# Reading a nanobody interface with a DNA methyltransferase

The target is a DNA methyltransferase from the Terrabacteria group, or possibly one domain of it: MDRALAARMLEVVQDIPPGRVATYGDVAARAGSASPRFAGWVLAHLSDETTPWHRVIRADGRLVAALREEQSRRLRTEGVPVDDGRVDLAHYRLRE

The starting binder is a nanobody of 119 residues: QVQLQESGGGLVQAGGSLRLSCAASGSIRSIDFMGWYRQAPGKLRELVAAISSEGDAYYADSVKGRFTISRDNAKNTVYLQMNSLKAEDTAVYYCNAHIEDDDIWVDYWGQGTQVTVSS

This is the structural model for those sequences.
Amino acid sequence: MDRALAARMLEVVQDIPPGRVATYGDVAARAGSASPRFAGWVLAHLSDETTPWHRVIRADGRLVAALREEQSRRLRTEGVPVDDGRVDLAHYRLRE
Amino acid sequence: QVQLQESGGGLVQAGGSLRLSCAASGSIRSIDFMGWYRQAPGKLRELVAAISSEGDAYYADSVKGRFTISRDNAKNTVYLQMNSLKAEDTAVYYCNAHIEDDDIWVDYWGQGTQVTVSS
Repeated sequence: MDRALAARMLEVVQDIPPGRVATYGDVAARAGSASPRFAGWVLAHLSDETTPWHRVIRADGRLVAALREEQSRRLRTEGVPVDDGRVDLAHYRLRE
Repeated sequence: QVQLQESGGGLVQAGGSLRLSCAASGSIRSIDFMGWYRQAPGKLRELVAAISSEGDAYYADSVKGRFTISRDNAKNTVYLQMNSLKAEDTAVYYCNAHIEDDDIWVDYWGQGTQVTVSS
């Protein structure tokens, strides 16, 4: 179900602790989907003010340009460094 | 930039059907998602349906089973087949195109087409 998948993706995002990040692919995989693009769409169109969307980033560690300023501020407040629009995934990515 | 042109709106009796179309034109890169939103007077704009370039569709609960979204990627056109229409479906329907290109997420919107369902 597309609605059940979107809800699972939002739940995956809610469970990312402060100080950690996930990629759009991580969100999709944990929700049972092969579609990082759908995860991106879900966050863009279905998030609310309680959704920690700022903890989700691109697979190359970059922040989305349109969100970069706000996302950087929120991540830095949580102890995640952002350098030139990029997060060190090796250090801050959710562990399996 | 991208321009979106909706068509197919109108007046229809409850229980009837209507098909909306929306064609995208202009400086078009690959469009990741196309979709339909609607706004009734005094209400916020709400998602109705969306479809990915791979054909994966998402529907609001209020329309699931009654509406079908489809797209023609070669024509950059999205369709909304609306069956079993109810008075609560009365709204202006807006086409949306969501483009993710490298570091840019951009949403483009049409001007809207009125759908009126008489009881």

What does the site offer? The target presents a helical stretch carrying Arg37, Phe38, Gly40, Trp41 and His45, with Tyr24 nearby. Its N-terminus supplies Met1 and Arg3, and another segment supplies Arg58, Ala59, Val64 and Ala65.

Every structure and every verdict on binding here is computed rather than measured. Numbering runs sequentially along each chain and follows no antibody scheme. Mutations are always in the binder, and each variant is built on the best design so far, called the reference.

## Tyr58 to Glu

Tyr58 lies in CDR2. The starting design cannot be placed reliably on the target, so its contacts are unknown. Which is predicted to bind more tightly, the Glu variant or the reference?

The reference is. The variant has no dependable pose either, so contacts cannot explain the loss.

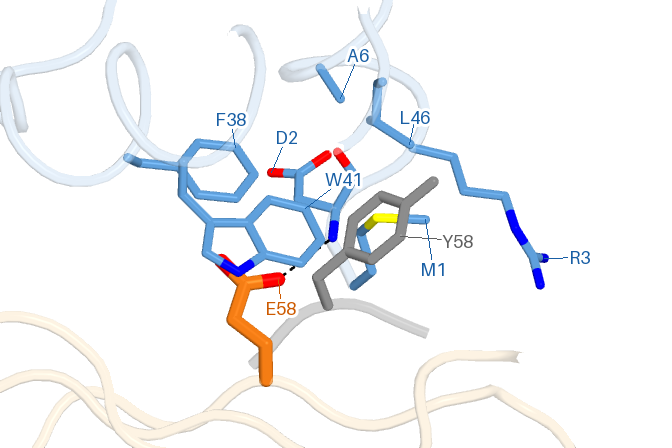
Tyr58 to Glu, with the old side chain in gray, the new one in orange and target residues, including Met1, Arg3 and Trp41, in blue. These views use one predicted model apiece and draw its polar contacts as dashes; the text counts only contacts that most of the models share.

## Tyr58 to His

Would His, which keeps a ring at this position, strengthen the modelled grip?

No, it weakens it. Placement remains uncertain, leaving the cause open, and Tyr58 stays.

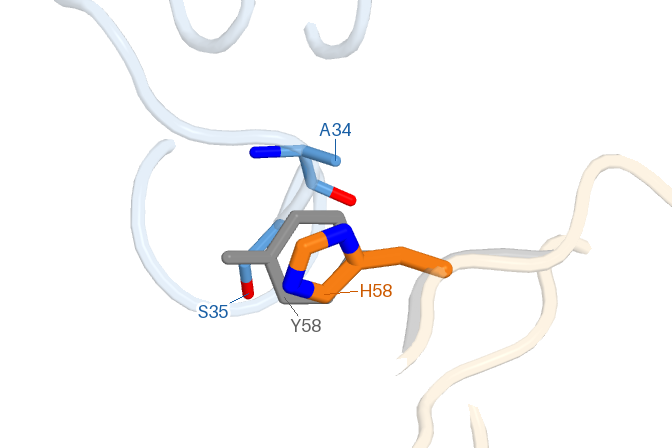
Tyr58 to His, with the old binder laid onto the new pose near target Ala34 and Ser35.

## Ser53 to Asp and Trp105 to Leu

Ser53 in CDR2 and Trp105 in CDR3 have no known partners. How does changing both alter recognition?

Predicted recognition improves, and this variant becomes the reference. A credible pose emerges, with Asp53 forming a salt bridge to target Arg37 and Leu105 resting on target Val64. Charge pairing, reduced bulk or both may help.

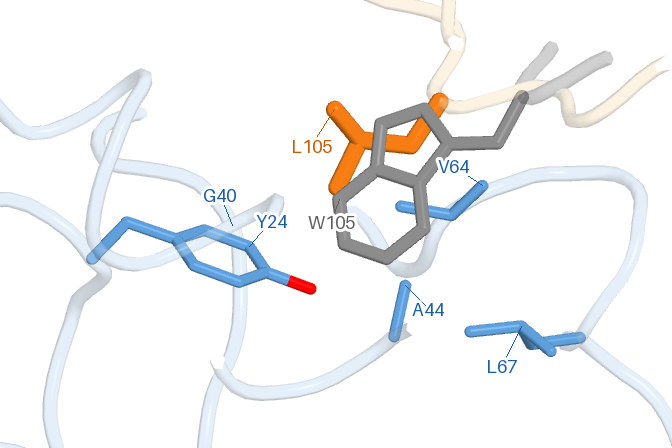
Trp105 to Leu, shown with target Tyr24, Gly40 and Val64.

## Asp56 to Ser

Asp56 in CDR2 lies against target Met1. If Ser here is the only difference, does predicted binding remain the same?

No, it increases, and Ser56 is carried forward. It still touches Met1 and adds a hydrogen bond to that residue's backbone. A small, neutral hydroxyl probably suits this spot better than a carboxylate.

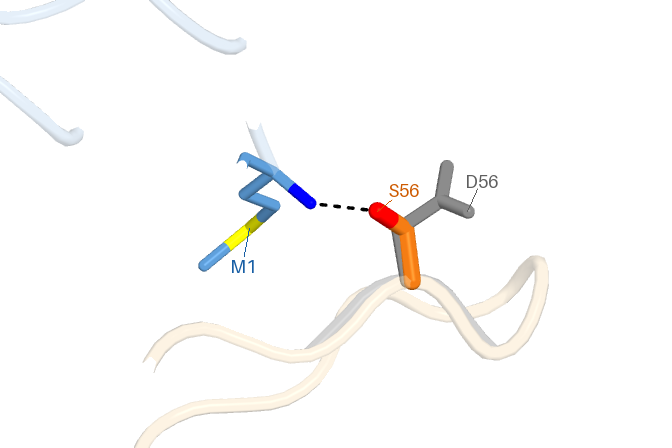
Asp56 to Ser beside target Met1.

## Phe33 to Tyr

Phe33 in CDR1 nestles among target Met1, Arg37, Phe38 and Trp41. What is the consequence of adding a hydroxyl?

Predicted binding is reduced, so the reference stands. Tyr33 keeps the other contacts but loses Arg37. In this background, the hydroxyl may shift how the ring sits.

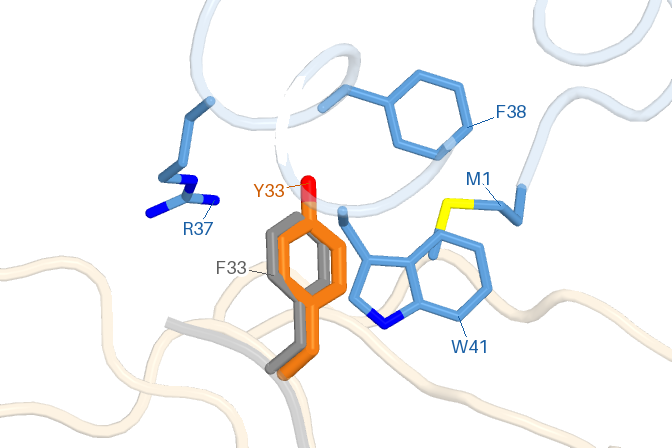
Phe33 to Tyr among target Met1, Arg37, Phe38 and Trp41.

## Phe33 to Tyr, His98 to Phe and Leu105 to Phe

The same mutation now comes with two in CDR3, where His98 touches target Trp41 and His45, and Leu105 touches target Val64. Which should bind more tightly, variant or reference?

The prediction favors the variant, and all three mutations are kept. Tyr33 now retains target Arg37, Phe98 adds target Gy40 to the old contacts, and Phe105 settles against target Tyr24 and Gly40. Binder Asp103 also gains a hydrogen bond to the backbone of target Ala59.

Glycine leaves a helix surface open, plausibly making room for flat rings. Since Tyr33 alone fares worse, the phenylalanines may drive the gain, but their effects are not separated.

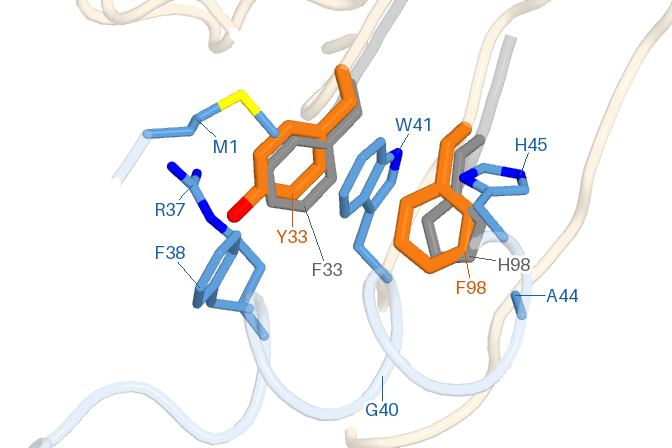
Phe33 to Tyr and His98 to Phe, shown with target Arg37, Gly40, Trp41 and His45.

## Phe105 to Arg

Phe105 covers target Tyr24 and Gly40. Would Arg strengthen the grip?

No, the predicted grip is far weaker. Arg105 hydrogen bonds to target Tyr24 and reaches Val64, but neither it nor binder Phe98 touches Gly40. Binder Tyr33 also loses target Arg37, and Asp103 slips off target Arg58. A flexible cation seems a poor substitute for a ring on this arginine-rich surface.

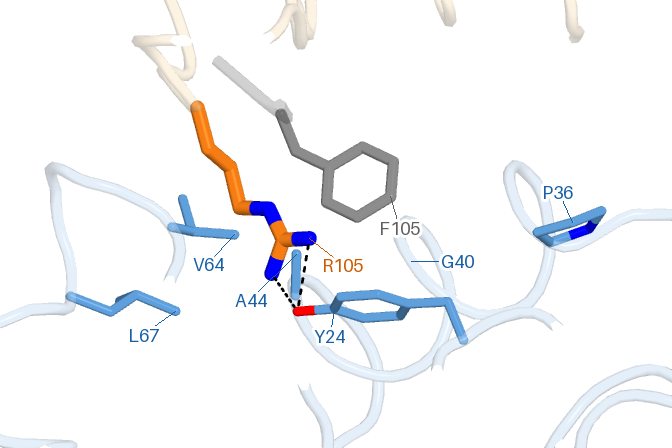
Phe105 to Arg near target Tyr24, Gly40 and Val64.

## Asp103 to Glu and Phe105 to Met

Asp103 in CDR3 contacts target Tyr24, Arg58 and the Ala59 backbone, while Phe105 lies on Tyr24 and Gly40. How do Glu and Met alter recognition?

Modelled recognition worsens. Glu103 switches to a salt bridge with target Arg62 and a backbone hydrogen bond with Ala65. Met105 keeps the ring's partners and adds target Val64. These gains may not repay the loss of the ring and of Asp103's contacts, though neither mutation can be blamed alone.

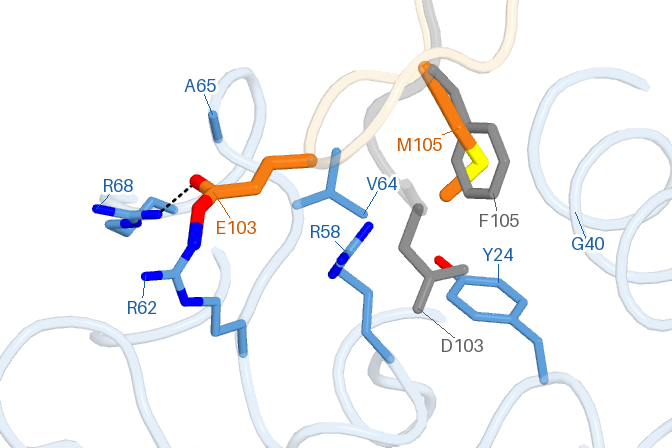
Asp103 to Glu and Phe105 to Met, with the old binder laid onto the new pose near target Tyr24, Arg62 and Ala65.

## Asn96 to Phe

Asn96, at the start of CDR3, only grazes target His45. With Phe as the sole difference, does binding stay the same?

No, predicted binding drops sharply, and no reliable pose remains. The position may lack room for a ring.

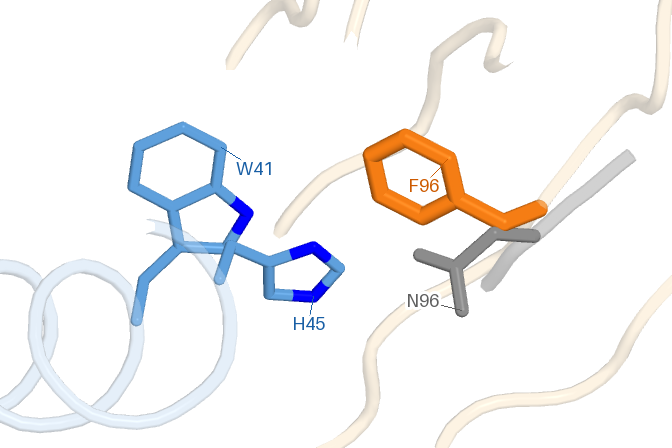
Asn96 to Phe near target Trp41 and His45.

## Ala57 to Thr

Ala57 in CDR2 shares a backbone-to-backbone hydrogen bond with target Met1. What does Thr do to binding?

Predicted binding is essentially unaltered, and Ala57 stays. The hydrogen bond persists, as we might expect of a contact that uses no side chain.

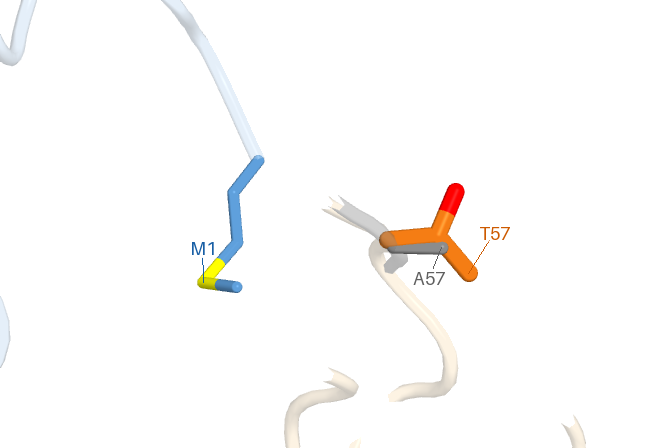
Ala57 to Thr beside target Met1.

## Asp102 to Gln, Phe105 to Ser and Asp107 to Asn

In CDR3, Asp102 brushes target Arg58, Phe105 covers target Tyr24 and Gly40, and Asp107 hydrogen bonds to target His45. Which is predicted to bind more tightly, this variant or the reference?

The reference, by a wide margin. The variant cannot be placed with confidence. Removing a ring and two negative charges could cost both packing and attraction, in unknown shares.

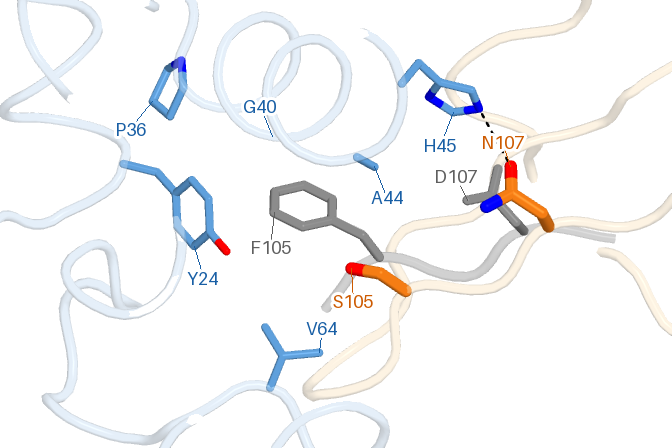
Phe105 to Ser and Asp107 to Asn, shown with target Tyr24, Gly40 and His45.

## Arg29 to Gly, Ile104 to Asn and Phe105 to Ile

Arg29 in CDR1 has no lasting partner, Ile104 in CDR3 leans on target Arg58, and Phe105 meets target Tyr24 and Gly40. Would these mutations tighten the grip?

No, the computed grip loosens greatly. Gly29 makes no steady contact, Asn104 hydrogen bonds to the backbone of target Ala66, and Ile105 touches target Val64. Binder Asp103 trades target Arg58 and Ala59 for the Ala65 backbone, while binder Tyr58 gains a hydrogen bond to target Arg3. The new hydrogen bonds apparently fail to offset what CDR3 gives up.

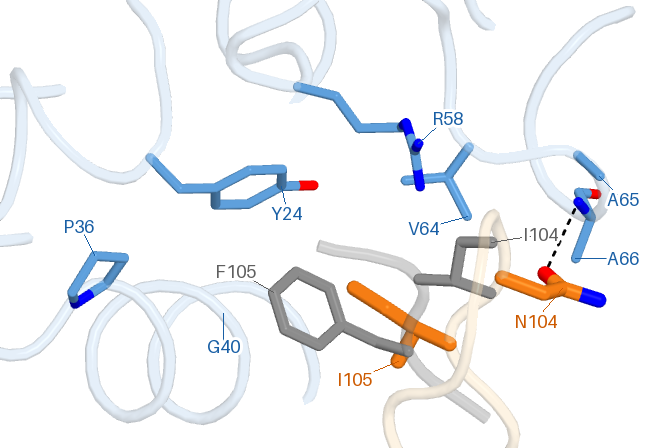
Ile104 to Asn and Phe105 to Ile near target Tyr24, Arg58, Val64 and Ala66.

## Ile51 to Pro, Tyr59 to Leu and Asp102 to Ser

In CDR2, Ile51 skims target Met1 and Tyr59 makes a backbone hydrogen bond to target Arg3. Asp102 just reaches target Arg58. How does recognition respond to these mutations?

It is predicted to worsen greatly, with no trustworthy pose. Proline might distort the strand leading into CDR2, but the other mutations could contribute too.

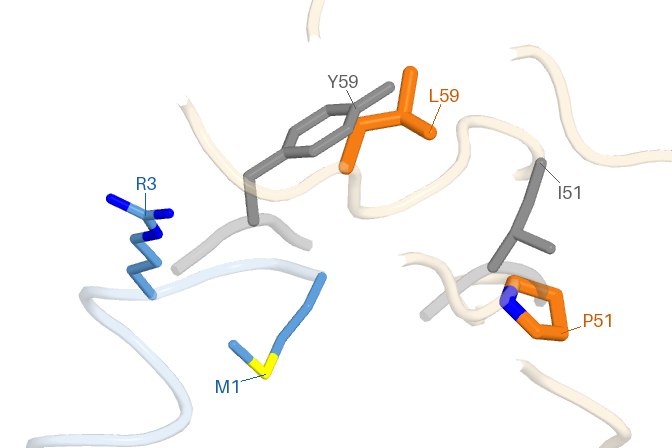
Ile51 to Pro and Tyr59 to Leu, shown with target Met1 and Arg3.

## Ile104 to Asp

Ile104 rests its hydrocarbon side chain against target Arg58. If only this residue changes, to Asp, does binding hold steady?

No, predicted binding increases, and Asp104 joins the reference. It forms a salt bridge with target Arg58, touches Val64 and hydrogen bonds to the Ala65 backbone. Binder Asp103 loses its hold on target Arg58 and Ala59, but the new charge pair and its accompanying contacts seem to outweigh that.

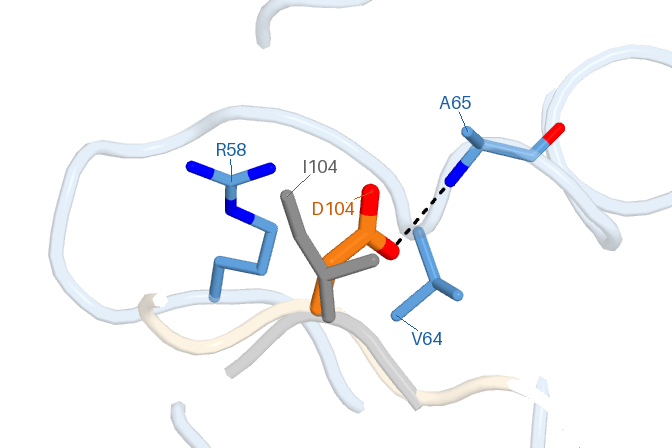
Ile104 to Asp among target Arg58, Val64 and Ala65.

## Tyr33 to His, Phe105 to Asp and Asp107 to Phe

Tyr33 sits among target Met1, Arg37, Phe38 and Trp41. Phe105 now touches target Tyr24, Arg37 and Gly40, and Asp107 bonds to target His45. What follows from replacing all three?

Predicted binding is greatly reduced, and the pose becomes uncertain. Two packing residues turn more polar while a hydrogen-bonding one turns nonpolar, and any of these could be responsible.

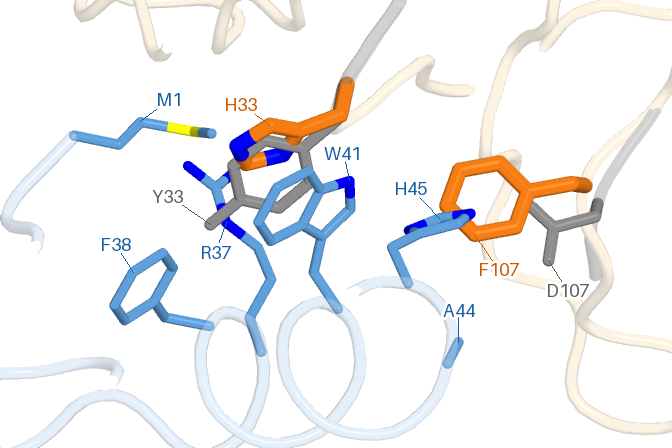
Tyr33 to His and Asp107 to Phe, with the variant laid onto the earlier pose near target Phe38, Trp41 and His45.

## Tyr33 to Met

Now Tyr33 alone changes, trading its ring for a flexible chain in the same cluster. Does the variant or the reference bind more tightly?

The reference is predicted to bind far more tightly. Met33 keeps target Phe38 and Trp41 but loses Met1 and Arg37, and binder Ser56 and Ala57 also release Met1. New contacts from binder Tyr58 to target Arg3 and Ala6, and from Phe98 to target Ala44, do not compensate. The ring may help hold the target's N-terminus against CDR2.

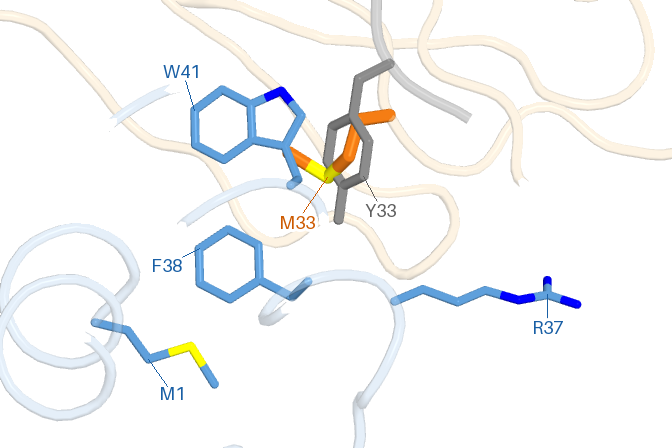
Tyr33 to Met among target Met1, Arg37, Phe38 and Trp41.

## Asp103 to Glu and Asp104 to Glu

Asp103 now scarcely meets target Arg58, while Asp104 pairs with it and contacts Val64 and Ala65. Would lengthening both acids strengthen the grip?

Yes, predicted binding strengthens, and both mutations are kept. Glu103 lies against target Tyr24 and Arg58 and restores the hydrogen bond to the Ala59 backbone. Glu104 keeps the earlier interactions and adds packing against target Ala65.

The extra reach probably lets both residues engage at once. Glu103 also appears in the weaker Met105 variant, so any benefit may depend on its neighbors.

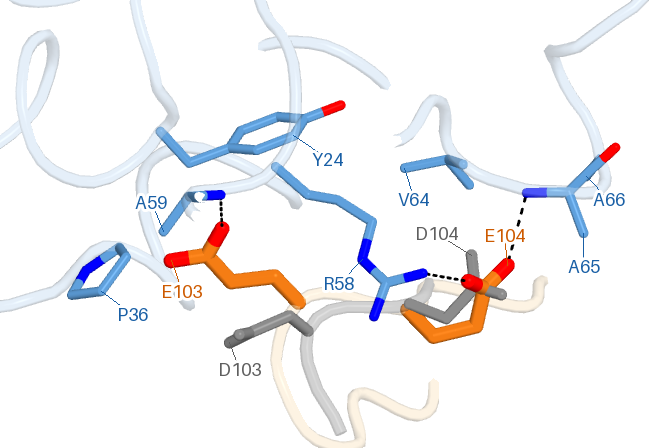
Asp103 to Glu and Asp104 to Glu near target Tyr24, Arg58, Ala59 and Ala65.

## The resulting design

That variant is the best overall, with a confidently modelled interface and far better predicted binding than the start: QVQLQESGGGLVQAGGSLRLSCAASGSIRSIDYMGWYRQAPGKLRELVAAISDEGSAYYADSVKGRFTISRDNAKNTVYLQMNSLKAEDTAVYYCNAFIEDDEEFVDYWGQGTQVTVSS

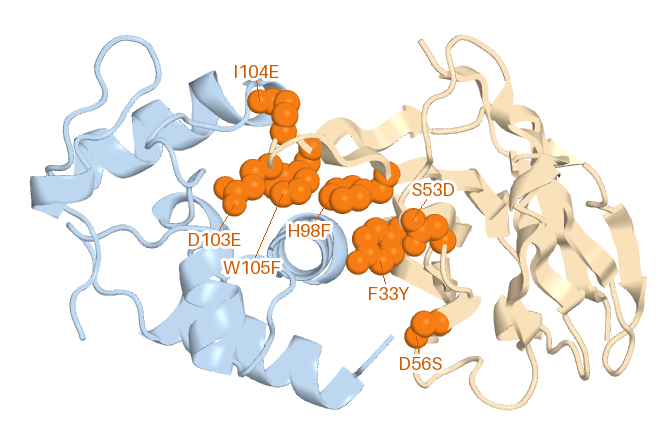
The whole final complex, with the target in pale blue, the binder in pale orange and side chains that differ from the start as orange spheres.

## What does this target want?

The predictions favor aromatic rings over the target's helical face: binder Tyr33 against Met1, Arg37, Phe38 and Trp41, binder Phe98 against Gly40, Trp41 and His45, and binder Phe105 against Tyr24, Gly40 and Val64. These arrive as a set, and Tyr33 alone is no advance on Phe.

Around the rings, they favor acids facing the target's arginines. Binder Asp32 and Asp53 pair with Arg37, Asp61 with Arg3, and Glu104 with Arg58, alongside Glu103. Compact polar residues complete the interface, with Ser56 bonding to the backbone of target Met1, and Asn96 and Asp107 to target His45.

The predictions disfavor Met at binder position 33, Glu or His at 58, Phe at 96 and Arg at 105. Every variant that gives up Phe105 fares worse, although most carry other mutations too. Above all, they favor adding polar contacts while leaving the aromatic packing intact.